User: The target is a ParB/Sulfiredoxin domain-containing protein from Actinomycetes.

Target sequence: MLTVVQVLGMSSEDEMVSCFLSGELSSQRFGQNLRSHLAAAGQAEQLLTHPDLSDAGANFARRALLAATRGYGENRDLFENFPPEVTWTRALLSADEAASVRYLEYSYWVELSGGSRRPTDAAARIKAGLRAFDVSNEPFVDAAQALIRGERFPPLILVGEKQDNLVCLEGHLRLTAYAIVGFPTDIECLIGTAPTMGRWAQ

Starting nanobody, numbered sequentially along the chain: QVQLQESGGGLVQPGGSLRLSCAASGSTFGALDLGWYRQPPGKQREWVATINYRGDTKYADSVKGRFAISRDNAKNTVYLQMNDLKPEDTAVYYCNAKLMYSASWGQGTQVTVSS

Predicted structure:
Amino acid sequence: MLTVVQVLGMSSEDEMVSCFLSGELSSQRFGQNLRSHLAAAGQAEQLLTHPDLSDAGANFARRALLAATRGYGENRDLFENFPPEVTWTRALLSADEAASVRYLEYSYWVELSGGSRRPTDAAARIKAGLRAFDVSNEPFVDAAQALIRGERFPPLILVGEKQDNLVCLEGHLRLTAYAIVGFPTDIECLIGTAPTMGRWAQ
Amino acid sequence: QVQLQESGGGLVQPGGSLRLSCAASGSTFGALDLGWYRQPPGKQREWVATINYRGDTKYADSVKGRFAISRDNAKNTVYLQMNDLKPEDTAVYYCNAKLMYSASWGQGTQVTVSS
Repeated sequence: MLTVVQVLGMSSEDEMVSCFLSGELSSQRFGQNLRSHLAAAGQAEQLLTHPDLSDAGANFARRALLAATRGYGENRDLFENFPPEVTWTRALLSADEAASVRYLEYSYWVELSGGSRRPTDAAARIKAGLRAFDVSNEPFVDAAQALIRGERFPPLILVGEKQDNLVCLEGHLRLTAYAIVGFPTDIECLIGTAPTMGRWAQ
Repeated sequence: QVQLQESGGGLVQPGGSLRLSCAASGSTFGALDLGWYRQPPGKQREWVATINYRGDTKYADSVKGRFAISRDNAKNTVYLQMNDLKPEDTAVYYCNAKLMYSASWGQGTQVTVSS
């Protein structure tokens, strides 16, 4: 039986939003759209790359960006049925704990993992050359190669009703890349808990 | 990015039926989780039904037994068959699609149930 995750300290909604957007800024899929929103708002990329979490104006600007791009706080898109009050903590995952994280319950991730929503099963299928819905696995392979070259990834963002049975909110690509390379120890994450998180994190 | 277009709304008397359609483009349809939502006049948007890639369906309690969601992957279309319509089903109905990390919405189609 795996132990509970190693808690490093309290985190916050502002830290989670900052980490989420920072991860998306480096993404080929989302980065260009996010930069367009920054430019339209007259905001520098340093809002996301060098966040000052003590700056309430900057925190508001980041929340507004996540609302505009992903529906945060607006009960739409990715954040449909996301609880309004979430307790955030900073933690480290062991390899076994990271392997126990489930993808969110969208068809792509269910099919990629063969139904289990487990990153280990997804990694095995990727290595076997299987492609969920004929979607390329190249982004996972590229991310795994980046890990092998020594790149460090931002914290995963994980949620649950409690600090077990966690579901990935942000970092599915990174989680899968970790599984491909065999899960390093001490993977950094933010964990959000709320009693009603099961409505989102099924 | 997924683009969605609803059709099939209209005016119907109580007890009547309508079939809504939603055509999807711009992504692999088979990978989509599809759903219907509605926004009654003066109220917040509420969930109606969902269908995943395997064809498993879920329904809001208020529509169970009256509404049926289905998908036709060959036509890239999701349907909502609405039977035994009631005045409280009056709403703008929205199609929803989820792919990997993203969700998309159609523009909506009006359903009015009026005696």

Everything said here about structures and binding comes from computational predictions, not measurements.

The binder's Leu99, in CDR3, only grazes the target's Tyr106. Does L99Y give the target a stronger partner?

Advisor: Yes, a much stronger predicted partner, and this candidate becomes the reference. Tyr99 lightly touches the target's Tyr106 and Val135. The larger ring may fill space or steady the loop, but such faint contacts don't explain a gain this large.

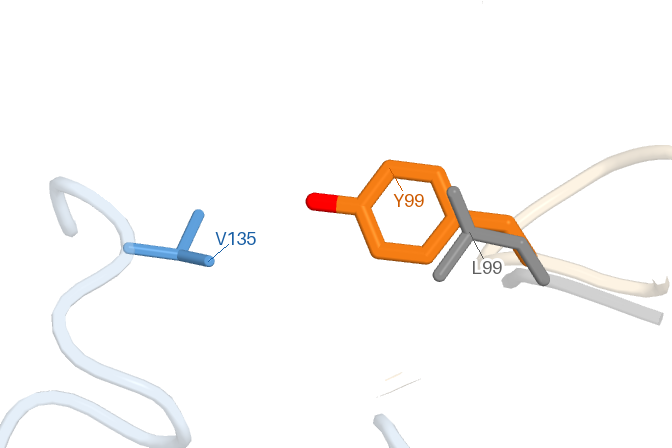
L99Y beside the target's Val135, with the old side chain gray, the new one orange and target residues blue. Only one of the repeated predictions is pictured each time, with dashes for its possible hydrogen bonds; only those that persist from model to model count as bonds in the text.

User: The binder's Ala31, in CDR1, rests against the target's Phe133. True or false: A31P strengthens binding.

Advisor: False; predicted binding gets much weaker. Pro31 keeps that contact and adds a backbone hydrogen bond to the target's Ser107. However, the binder's Asp33 and Tyr53 each lose a hydrogen bond to Ser107, and Asp33 leaves the target's Tyr106. Proline probably displaces its neighbours.

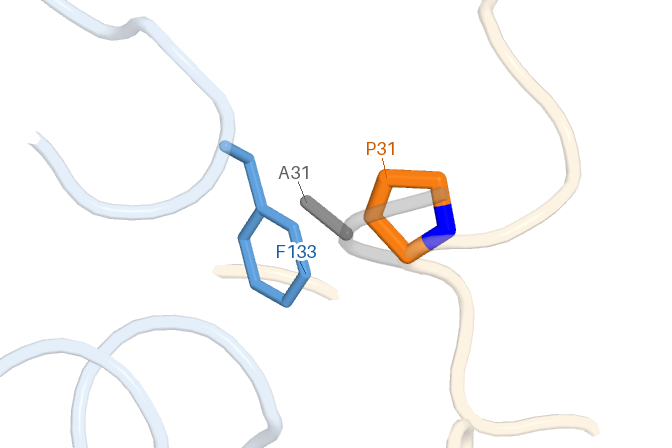
A31P with the target's Phe133.

User: In CDR3, the binder's Tyr101 lies against the target's Arg29, Phe30, Trp109 and His172, and its backbone hydrogen-bonds to Arg70. Would Y101F make the binder better?

Advisor: Probably not; it looks worse in the predictions. Phe101 keeps all those contacts, so the cost may lie elsewhere. The binder's Asp33 and Tyr53 lose hydrogen bonds to the target's Ser107, while its Ala31 and Tyr99 gain backbone ones. Why removing a hydroxyl causes this shift is unclear.

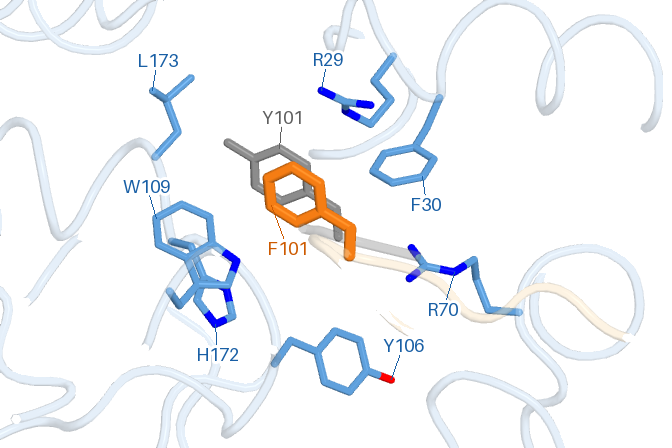
Y101F among target residues including Arg29, Phe30, Arg70, Trp109 and His172.

User: The binder's Asp33, in CDR1, contacts the target's Tyr106 and Ser107, hydrogen-bonding to the serine's side chain and backbone. Is D33N a favourable edit?

Advisor: No, it is predicted to be strongly unfavourable, and the candidate has no reliable placement on the target. Asparagine is about the same size, but loses the charge and swaps an accepting oxygen for a donating amide group. Those hydrogen bonds probably depend on the carboxylate.

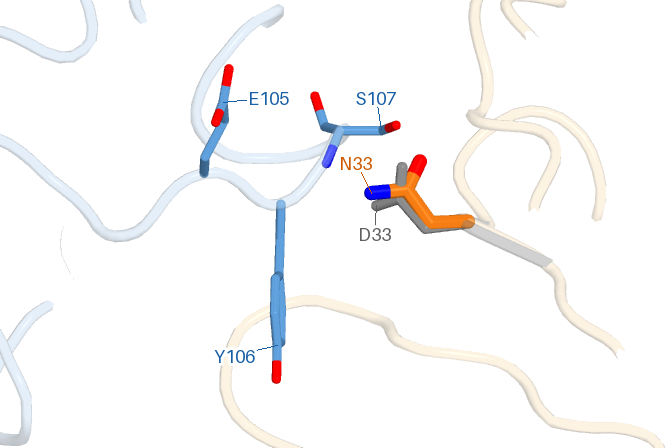
D33N, overlaid on the reference's pose, with the target's Glu105, Tyr106 and Ser107.

User: The binder's Thr28, in CDR1, brushes the target's Phe133 and Val135. With T28S, would the complex be more or less stable?

Advisor: About equally stable, as modelled, so the reference keeps threonine. Ser28 still skims Phe133, though no longer Val135. The missing methyl group seems to contribute little at this edge of the interface.

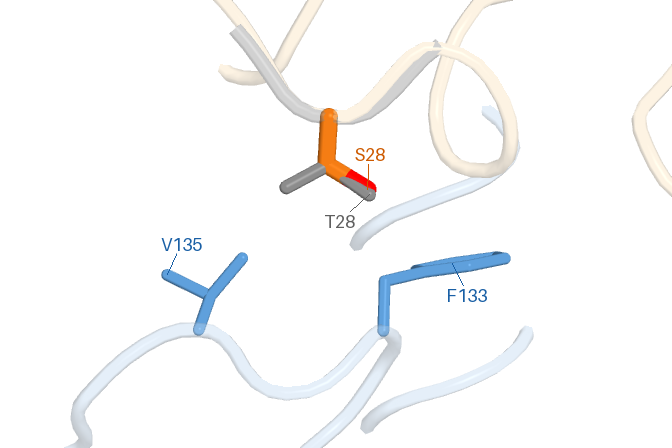
T28S near the target's Phe133 and Val135.

User: The binder's Gly30, also in CDR1, makes only faint contact with the target's Phe133. Is binding impaired by G30S?

Advisor: No, predicted binding is preserved, but with no gain the edit isn't kept. Ser30 touches Phe133 just as lightly. The loop apparently tolerates a side chain here, and serine is probably too short to add much.

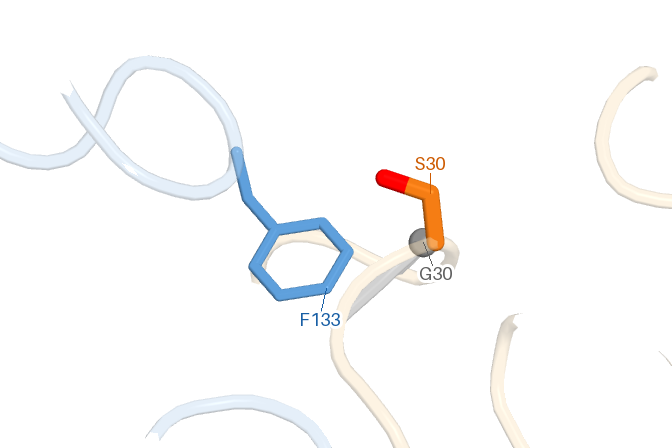
G30S near the target's Phe133.

User: Back to the binder's Ala31, against the target's Phe133. Does A31F give the target a stronger partner than the reference?

Advisor: No, a much weaker predicted partner. Phe31 meets Phe133, its backbone hydrogen-bonds to the target's Ser107, and the binder's Arg54 gains a salt bridge to the target's Glu111. Yet the binder's Asp33 and Tyr53 lose the same contacts as with proline. The ring probably needs more room than this site offers.

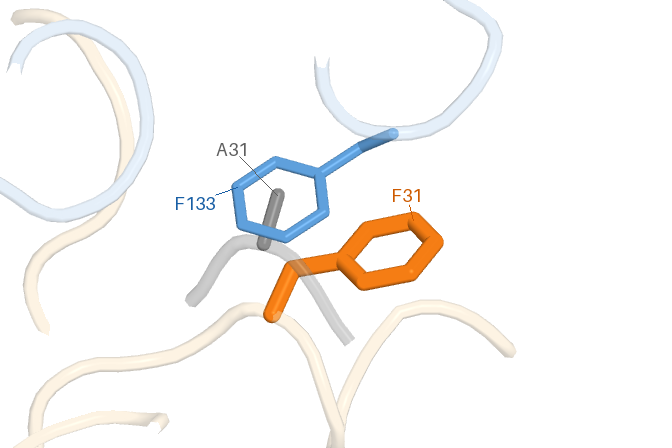
A31F with the target's Phe133.

User: The binder's Tyr99 sits at the fringe of the target's Tyr106 and Val135. True or false: Y99K strengthens binding.

Advisor: False; computed binding gets far weaker, and no dependable arrangement of the complex emerges. A flexible, charged side chain may suit these largely hydrophobic neighbours poorly. With leucine also trailing tyrosine, the ring seems to matter more than its light contacts suggest.

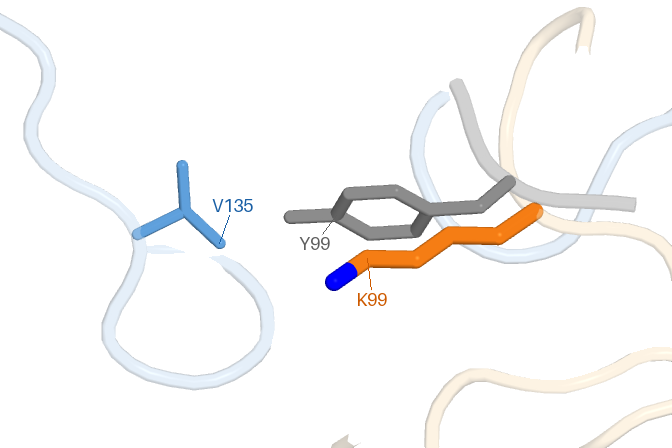
Y99K near the target's Val135.

User: The binder's Tyr53, in CDR2, nestles against the target's Ser107, Val110, Glu111 and Phe133. It hydrogen-bonds to Glu111 and has a backbone hydrogen bond with Ser107. Would Y53W make the binder better?

Advisor: Probably not; it is predicted to be much worse. Trp53 still touches Ser107, Val110 and Phe133 but loses both hydrogen bonds, and the binder's Asp33 loses part of its hold on the target's Tyr106 and Ser107. Tryptophan likely fits poorly, and it has no hydroxyl to offer Glu111.

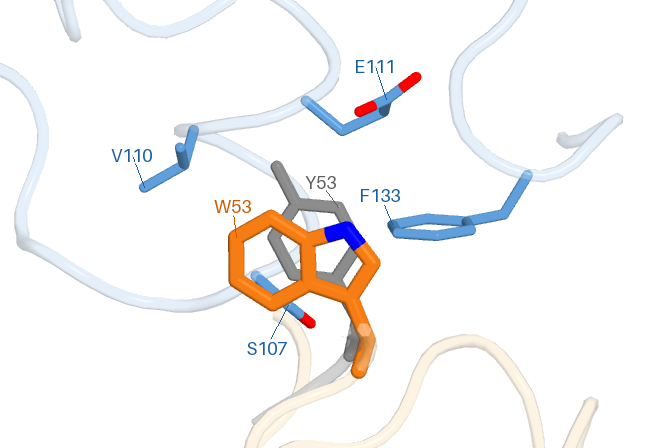
Y53W with the target's Ser107, Val110, Glu111 and Phe133.

User: The reference still has Gly30, just grazing the target's Phe133. Is G30R a favourable edit?

Advisor: Yes, it is predicted to be favourable, and this candidate becomes the reference. Arg30 lies against Phe133 and forms a salt bridge with the target's Asp134. Its length and positive charge plausibly let it engage a loop that serine hardly reaches.

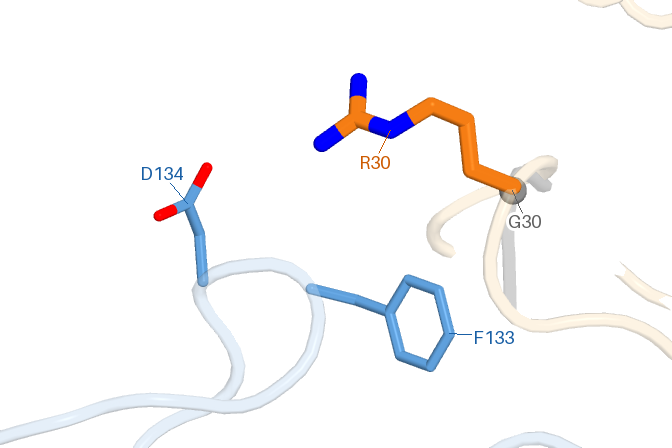
G30R with the target's Phe133 and Asp134.

User: In this reference, the binder's Tyr101 contacts the target's Arg29, Phe30 and Trp109, with a backbone hydrogen bond to Arg70. With Y101S, would the complex be more or less stable?

Advisor: More stable, as modelled, so this is the new reference. Ser101 gives up the ring contacts but keeps the backbone bond and adds a side-chain hydrogen bond to Arg70. The binder's Met100 now meets the target's Arg29 and Trp109, perhaps using the vacated space. A small polar residue seems to suit this site better than either aromatic ring.

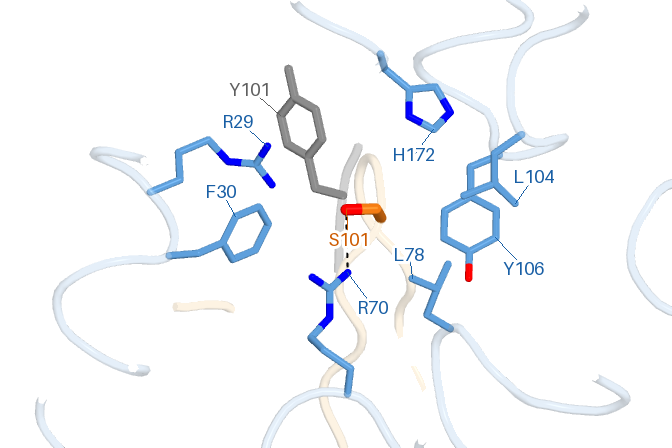
Y101S among target residues including Arg29, Phe30 and Arg70.

User: The binder's Arg30 leans on the target's Phe133 and pairs with Asp134. Is binding impaired by R30S?

Advisor: No, predicted binding is essentially preserved, and the reference keeps arginine. Ser30 loses the salt bridge and only skims Phe133. The contacts don't explain why this costs so little when arginine helped earlier. The salt bridge may be dispensable once the binder has Ser101.

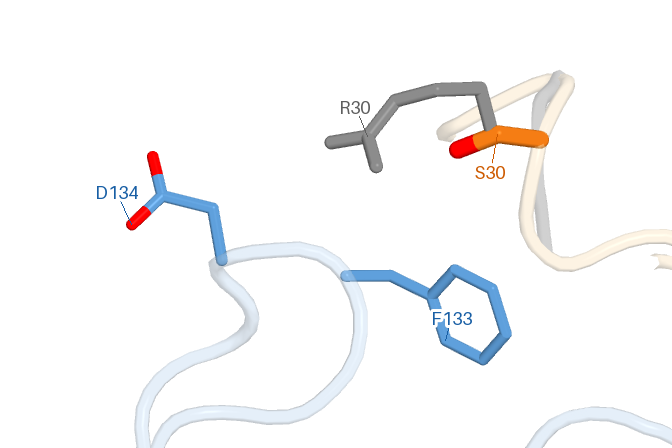
R30S with the target's Phe133 and Asp134.

User: The binder's Tyr53 still spans the target's Ser107, Val110, Glu111 and Phe133, hydrogen-bonding to Ser107 and Glu111. Does Y53V give the target a stronger partner than the reference?

Advisor: No, a weaker predicted partner. Val53 touches only Ser107 and Phe133 and makes neither hydrogen bond, while the binder's Asp33 slips off the target's Tyr106. Since both smaller and larger replacements do worse, tyrosine probably supplies the shape and the polar tip this site needs.

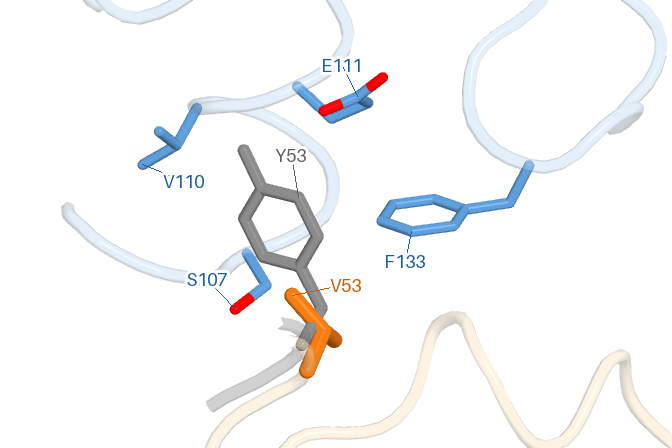
Y53V with the target's Ser107, Val110, Glu111 and Phe133.

User: The binder's Leu32, in CDR1, is only marginally in contact with the target's Ser107. True or false: L32P strengthens binding.

Advisor: False; predicted binding gets much weaker. Pro32 has the same faint contact, but the binder's Tyr53 loses its close fit against the target's Ser107 and Val110 and its hydrogen bond to Glu111. Leucine likely supports the binder's loops, and proline may distort them.

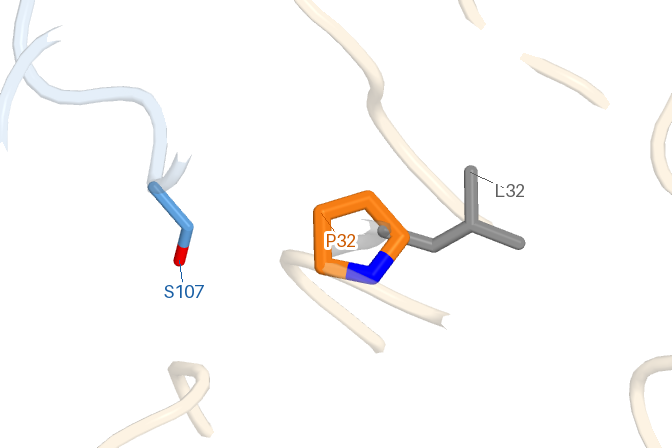
L32P near the target's Ser107.

User: The binder's Asp33 touches the target's Tyr106 and hydrogen-bonds to both the backbone and side chain of Ser107. Would D33E make the binder better?

Advisor: Probably not; the prediction looks far worse. Glu33 retains only the hydrogen bond to the serine's side chain. The charge is unchanged, so the extra carbon probably puts the carboxylate out of position. Taken with asparagine, this suggests that both length and charge matter.

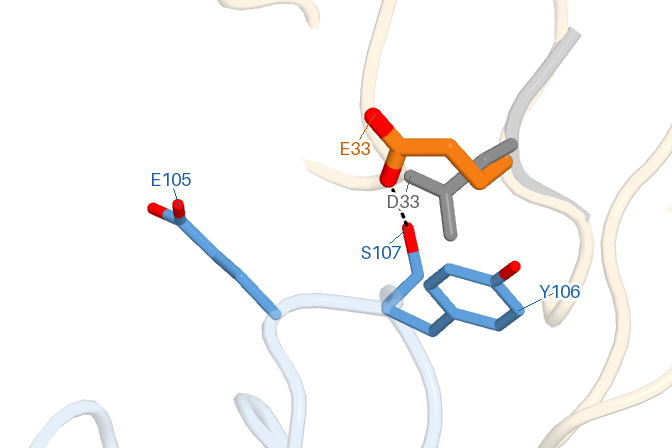
D33E with the target's Glu105, Tyr106 and Ser107.

User: The binder's Ala31 remains against the target's Phe133. Is A31Y a favourable edit?

Advisor: No, it is predicted to be strongly unfavourable. Tyr31 contacts Phe133 and gains a backbone hydrogen bond to the target's Ser107. However, the binder's Arg30 loses the target's Phe133 and Asp134, and its Asp33 loses the target's Tyr106. As with proline and phenylalanine, something larger than alanine seems to push neighbouring residues out of place.

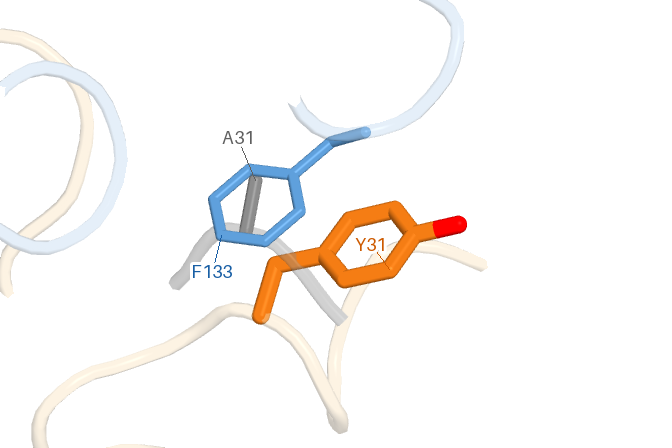
A31Y with the target's Phe133.

User: Which design is best overall?

Advisor: The reference carrying G30R+L99Y+Y101S. It is predicted to bind far better than the starting nanobody, with a confidently modelled interface.

Its sequence is: QVQLQESGGGLVQPGGSLRLSCAASGSTFRALDLGWYRQPPGKQREWVATINYRGDTKYADSVKGRFAISRDNAKNTVYLQMNDLKPEDTAVYYCNAKYMSSASWGQGTQVTVSS

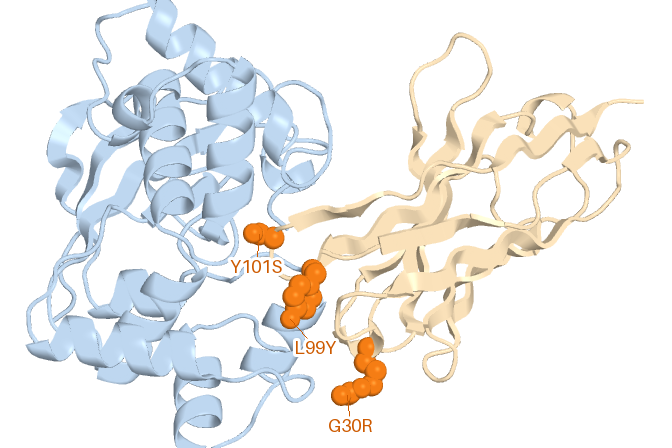
The whole final complex, with the target pale blue, the binder pale orange and the side chains that differ from the start as orange spheres.

User: What does this target want from a binder?

Advisor: The predictions favour a precise fit around the target's Ser107. That means a short carboxylate, aspartate, at binder position 33, and tyrosine at 53 to reach the target's Glu111 and Phe133. Nearby, they favour small alanine at binder position 31 and leucine over proline at 32.

In CDR3 they favour tyrosine at 99 and a small polar serine at 101, facing the target's Arg70. Arginine at binder position 30 can pair with the target's Asp134, though serine does about as well in the final design.

Other contacts persist but are untested by edits. The binder's Tyr37 and Lys98 engage the target's Glu80, its Ala103 and Trp105 meet the target's Asp77, and its Met100 lies against the target's Tyr108 and Trp109.

In the binder, the predictions argue against rings at 31, proline at 32, asparagine or glutamate at 33, tryptophan or valine at 53, lysine at 99 and phenylalanine at 101. They favour keeping the hydrogen bonds of its Asp33 and Tyr53 intact over trading them for new contacts.